The target is a bacterial restriction alleviation protein of the Lar family: MEIYEMIDLQDCPRCFGPSILEEEDHSYYVMCMDCGCQSAPFSFKNDEDRLDAARRTAELWNTGKVIYTGRTE

The starting antibody Fv, numbered sequentially along each chain, is: VH: QVQLQESGPGLVKPSETLSLTCTVSGFLSKKAKWHWVRQAPGKGLEWLGVIELNGDTNYNTPFTSRLTISVDTSKNQFSLKLSSVTAADTAVYYCARERRYILEHWGQGTLVTVSS VL: EIVLTQSPDFQSVTPKEKVTITCRASQSISFYFHWYQQKPDQSPKLLIKHANKRVSGIPSRFSGSGSGTDFTLTINSLEAEDAATYYCQQSRDYPWTFGQGTKLEIK

All structures and binding outcomes here are predicted by computer; none is measured in a laboratory.

## Step 1

What happens with VH R100I and VL S30I/K49R, when VH R100 lies against target Y4 and I20, VL S30 touches target D34, and VL K49 pairs with target E22?

The variant ranks lower, so the start remains the running best. The pose shifts: VL R49 keeps the salt bridge, but VH I100 loses target Y4 and VL I30 only grazes the surface. Isoleucine may lack the reach needed at VH 100.

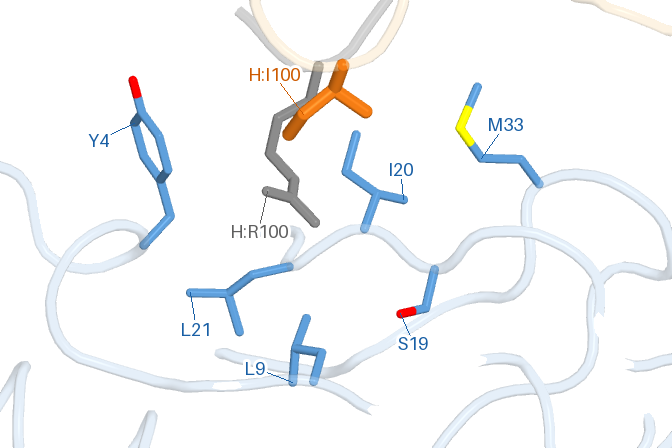
VH R100I near target Y4 and I20, with the old side chain gray, the new one orange and target residues blue. Throughout, dashed lines are the polar contacts of just the one model drawn; a bond that most other predictions lack is treated as absent in the text.

## Step 2

VH R97 forms a salt bridge with target E2, while VL Y32 touches target M33 and hydrogen-bonds to D34. How do VH R97H/R100L and VL Y32I fare?

They give a far poorer predicted binder that cannot be placed reliably. Losing polar partners for an acidic surface is a plausible cause.

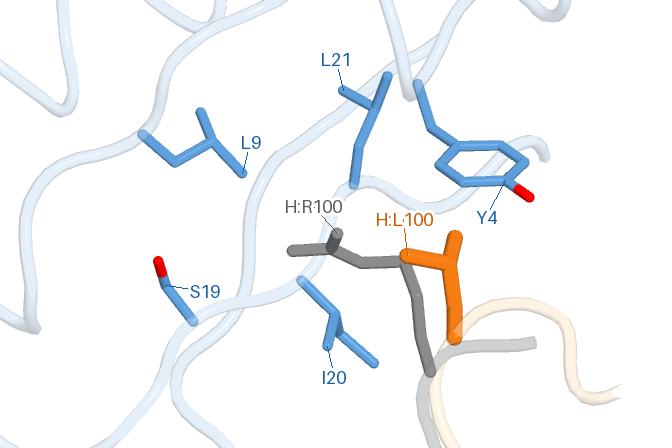
VH R100L near target Y4, I20 and L21.

## Step 3

In CDR-H3, VH E98 has no stable contact, while R99 pairs with target E2 and touches Y4. What comes of VH E98D/R99L with VL S30G, beside target D34?

The ranking is about the same, and the mutations are not kept. VH L99 still touches target Y4, VH D98 stays unengaged, and VL G30 makes only faint contact. The salt bridge from VH 99 seems dispensable.

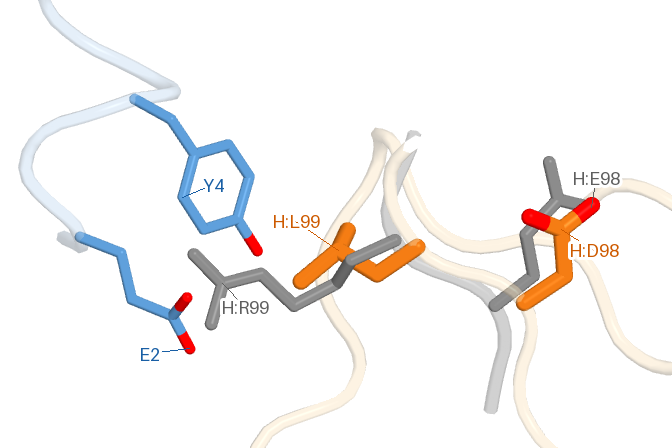
VH E98D/R99L with target E2 and Y4.

## Step 4

VL F31 covers target M31, M33 and G36. VL H50 touches target I20 and both methionines, and hydrogen-bonds to E22. What follows from VL F31I/H50Q with VH R100L?

The design ranks far lower, with no dependable pose. Flat rings may suit these methionines, though the three mutations cannot be judged separately.

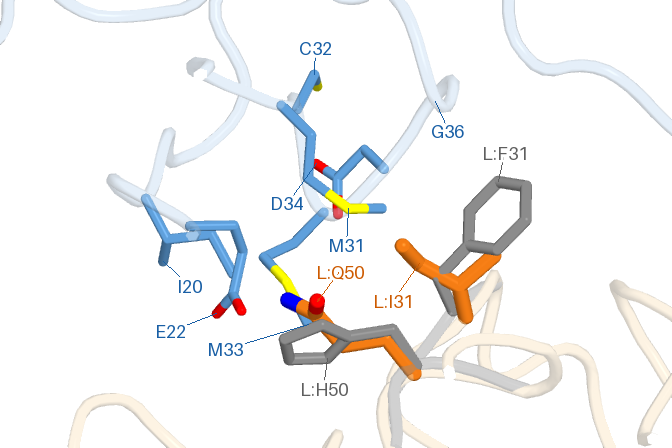
VL F31I/H50Q, laid onto the earlier design's pose, near target E22, M31 and M33.

## Step 5

VH Y101 rests on target P18, I20 and M33. What does VH Y101M do alone?

It makes a poorer predicted binder. VH M101 retains only target M33, and neighboring VH R100 loses target I20. A broad ring probably spans this hydrophobic patch better than a thin, flexible chain.

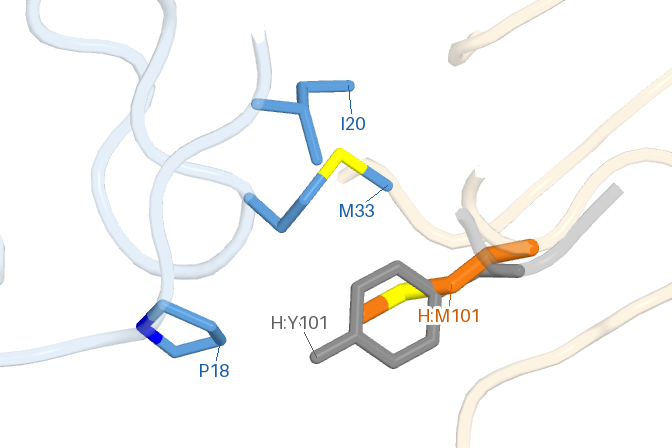
VH Y101M with target P18, I20 and M33.

## Step 6

VH R97Y/Y101N and VL Y32N replace a partner of target E2 and both tyrosines on target M33. Where does this combination rank?

It ranks far lower, and its placement is uncertain. Small, polar asparagines probably cover the methionine poorly, and losing the arginine's charge may add to the cost.

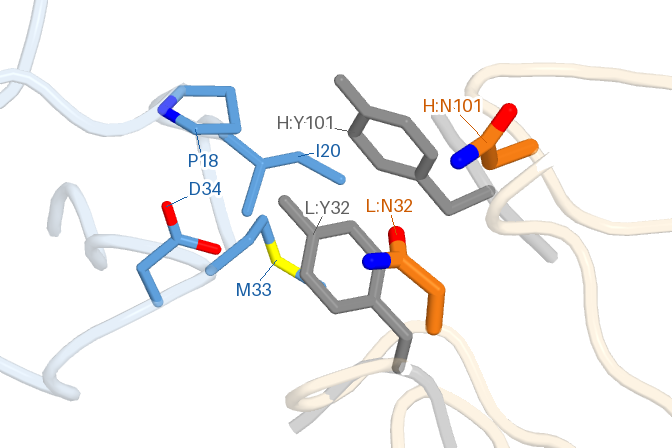
VL Y32N and VH Y101N near target I20, M33 and D34.

## Step 7

What about VH R99K and VL S30G/F31G, which alter the arginine beside target E2 and Y4 and the CDR-L1 pair over target M31, M33, D34 and G36?

The result is a poorer predicted binder. VH K99 preserves the arginine's contacts, and VL G30 skims the target. VL G31 keeps its backbone hydrogen bond to target M33 but loses the ring's packing. That loss is the likeliest cause, since VL S30G appears tolerated in step 3.

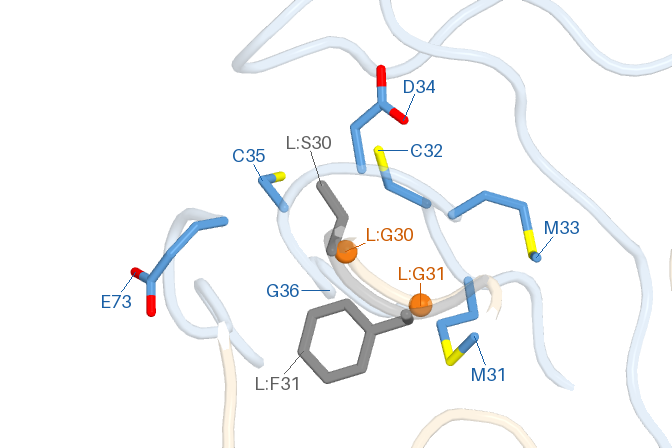
VL S30G/F31G near target M31, M33, D34 and G36.

## Step 8

VH S29 hydrogen-bonds to target E5, while VH Y101 and VL H50 share target I20 and M33. How does the design respond to VH S29T/Y101T and VL H50Q?

It ranks far lower, leaving no trustworthy pose. Removing two rings from one hydrophobic patch may be responsible.

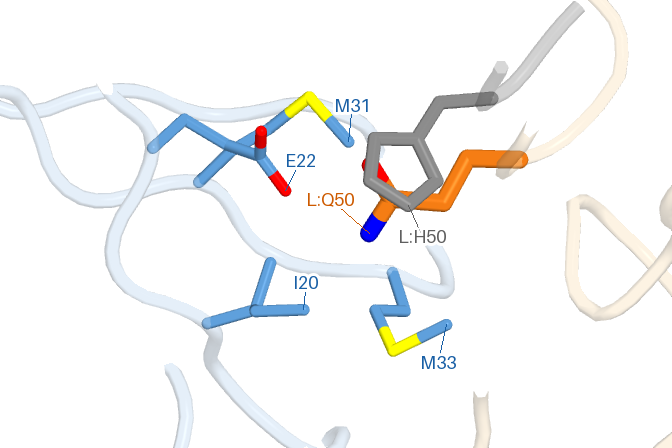
VL H50Q with target I20, E22, M31 and M33.

## Step 9

VH R99E reverses the charge of a residue that pairs with target E2 and leans on Y4. Which way does the ranking go?

The variant ranks higher and becomes the running best. VH E99 still touches target Y4, but both VH 99 and VH R97 lose their salt bridges to target E2. These contacts do not explain the gain.

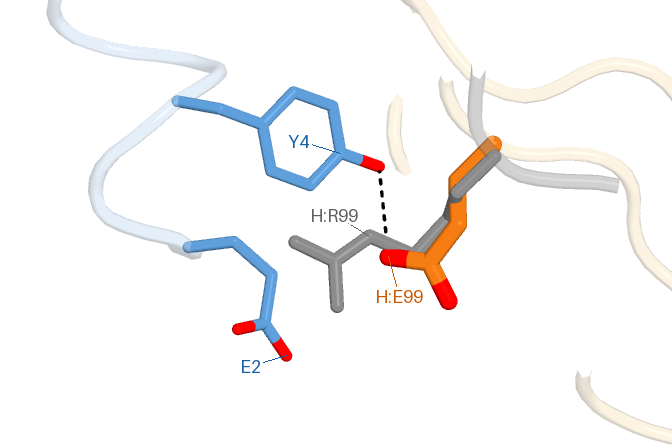
VH R99E with target E2 and Y4.

## Step 10

VH R100 now also pairs with target E22 and hydrogen-bonds to the backbone of L21. What happens when VH R100T joins VL S30Y/F31D, beside target M33 and D34?

Predicted binding is far poorer, with no reliable placement. Aspartate may be repelled by target D34, and threonine is probably too short to replace the arginine.

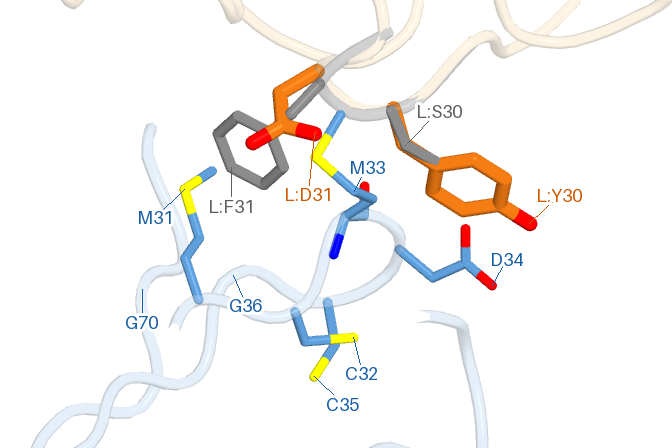
VL S30Y/F31D, laid onto the earlier design's pose, near target M31, M33 and D34.

## Step 11

Of the residues changed by VH S29G/D56T/L103F, only S29 has a stable contact, its hydrogen bond to target E5. What would you expect?

This is a better predicted binder, and all three mutations carry forward. VH G29 only brushes target E5, but VH F27 now touches that glutamate and VH K31 gains a backbone hydrogen bond to it. VH R97 regains target E2. Glycine may let CDR-H1 settle differently, although the other mutations could act indirectly.

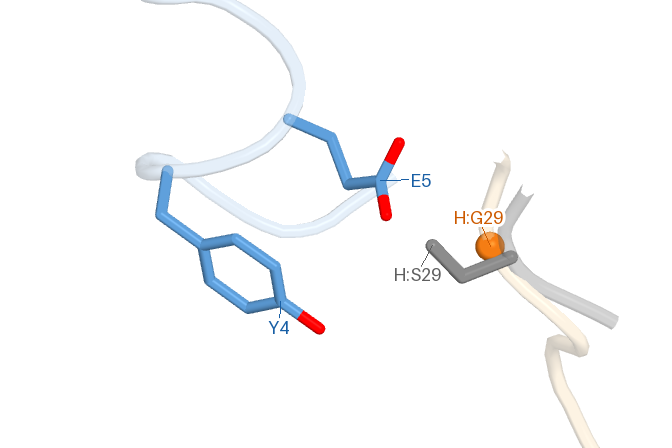
VH S29G with target Y4 and E5.

## Step 12

VH A32 grazes target E5. VH E99 touches and hydrogen-bonds to target Y4 but sits near the like-charged E2, and VL Y94 has no lasting contact. How do VH A32S/E99L and VL Y94W compare?

They rank higher, giving a new running best. VH S32 hydrogen-bonds to target E5 through backbone and side chain, VH L99 rests on target Y4, and VL W94 remains unengaged. The new bonds and relief of repulsion plausibly outweigh lost hydrogen bonds to target Y4, though no mutation is isolated.

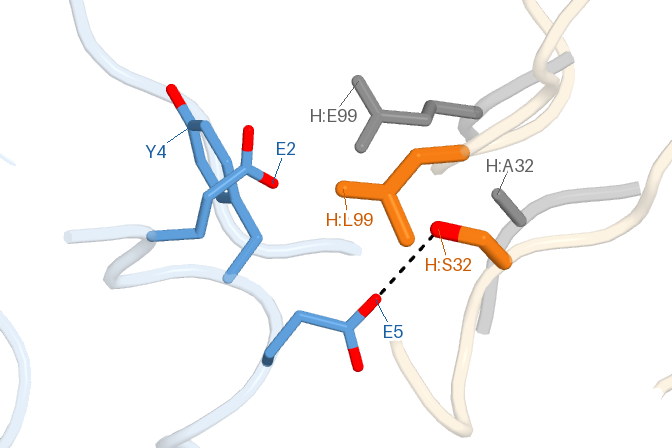
VH A32S/E99L with target E2, Y4 and E5.

## Step 13

VH S32 holds target E5, VH Y101 covers target I20 and M33, and VL N52 has no regular partner. What results from VH S32Y/Y101E and VL N52E?

The variant is a far poorer predicted binder whose pose is unresolved. Tyrosine may crowd the serine's site, while glutamate would put charge on a hydrophobic patch.

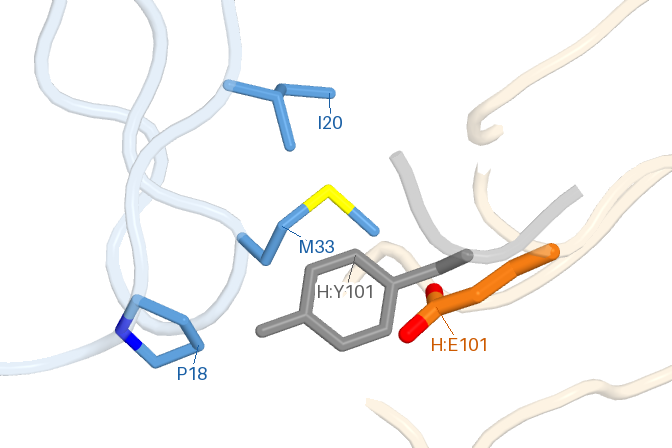
VH Y101E with target P18, I20 and M33.

## Step 14

VH E104 lies in CDR-H3 without a persistent target contact. Does shortening it with VH E104D matter?

The ranking is essentially unchanged, and the running best stays. VH D104 sits near the like-charged target E2, VH R97 loses a salt bridge to target E5, and VH F27 picks up target M1. These changes may offset each other.

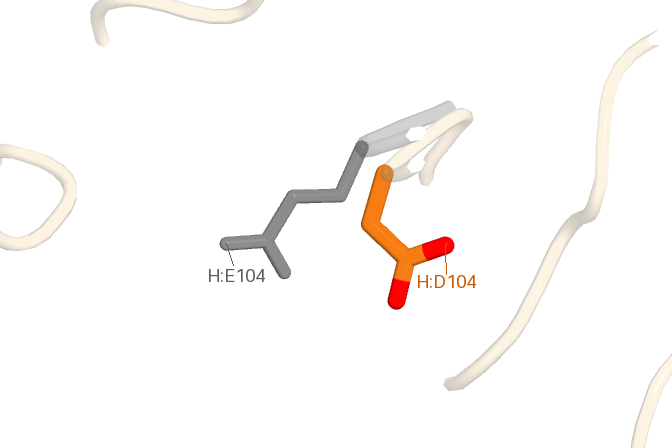
VH E104D, with no target residue close enough to draw.

## Step 15

VH K31 pairs with target D8 and, like VH S32, hydrogen-bonds to target E5. What is the effect of VH K31Y/S32V, plus VL N52Q at a position without steady contact?

The design ranks far lower. VH Y31 touches target Y4 and E5 without the lysine's polar bonds, while VH V32 and VL Q52 scarcely reach the target. VH R97 also loses its salt bridges. Dismantling this polar network probably explains the drop.

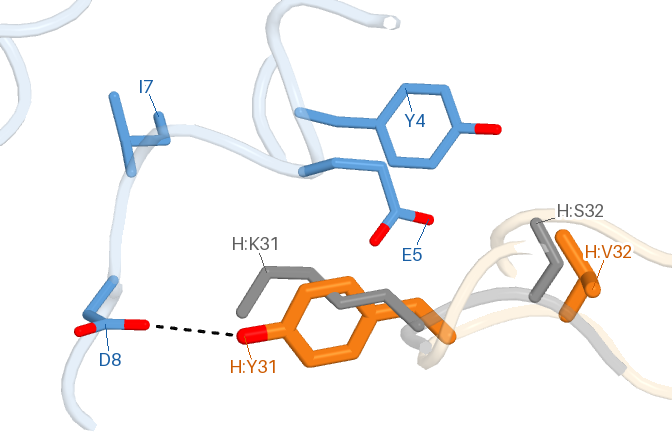
VH K31Y/S32V with target Y4, E5, I7 and D8.

## Step 16

VH K31, VH R100 and VL K53 pair with target D8, E22 and E24 respectively, and VL K53 also hydrogen-bonds to target Y29. Where do VH K31L/R100I and VL K53Y lead?

They yield a far poorer predicted binder with no credible pose. Stripping three positive charges that face acidic residues is a likely reason.

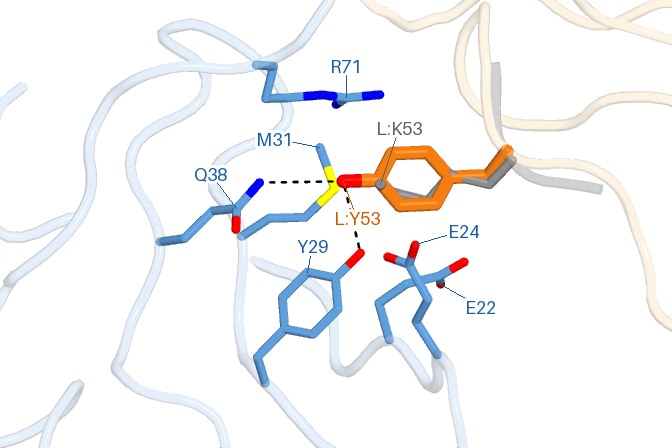
VL K53Y near target E22, E24 and Y29.

## Step 17

VL W96, in CDR-L3, makes no consistent target contact. What does VL W96Y change?

The variant ranks about level and is not adopted. VL Y96 is likewise unengaged, which may explain the tolerance. Elsewhere, VH F27 gains target M1 and VL Y32 loses its packing against target D34.

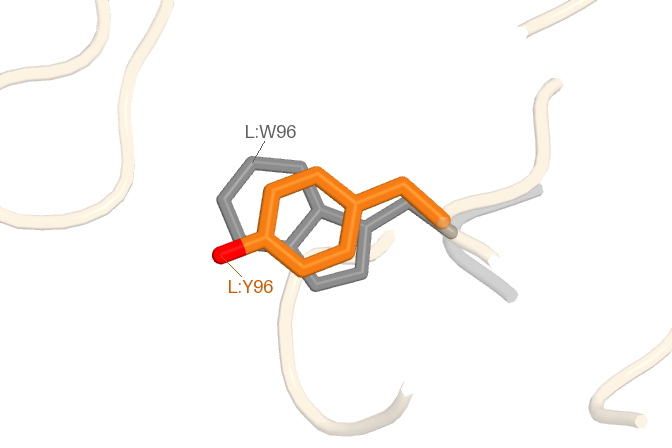
VL W96Y, with no target residue close enough to draw.

## What the predictions favor

The overall best design comes from step 12 and carries VH S29G/A32S/D56T/R99L/L103F and VL Y94W. It ranks far higher than the start, and its modelled interface is moderately confident.

Its sequence is: VH: QVQLQESGPGLVKPSETLSLTCTVSGFLGKKSKWHWVRQAPGKGLEWLGVIELNGTTNYNTPFTSRLTISVDTSKNQFSLKLSSVTAADTAVYYCARELRYIFEHWGQGTLVTVSS VL: EIVLTQSPDFQSVTPKEKVTITCRASQSISFYFHWYQQKPDQSPKLLIKHANKRVSGIPSRFSGSGSGTDFTLTINSLEAEDAATYYCQQSRDWPWTFGQGTKLEIK

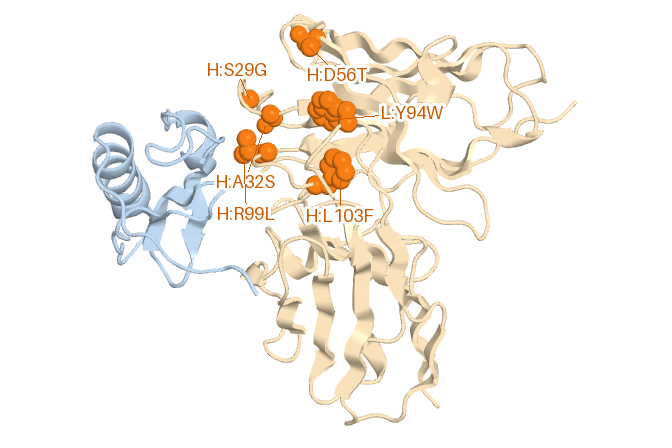
The final complex, with the target pale blue, the binder pale orange and side chains that differ from the start as orange spheres.

The predictions favor rings over the target's hydrophobic patch of I20, M31 and M33, supplied by VH Y101 and VL F31, Y32 and H50. The evidence is cleanest for VH Y101, the only one mutated alone.

Around that patch, they favor positive charges and hydrogen-bond donors facing the target's acids. VH K31 meets target D8, VH R97 meets target E2 and E5, VH R100 and VL K49 meet target E22, and VL K53 meets target E24. A small, polar serine at VH 32 suits target E5. Not every salt bridge is needed, however: VH 99 touches target Y4 without a positive charge, and leucine serves there.

The changes to avoid, mostly judged in combination, are replacing those rings with smaller or charged residues, putting bulky or hydrophobic side chains at VH 32, and trading VH K31, R97 or R100 for uncharged ones.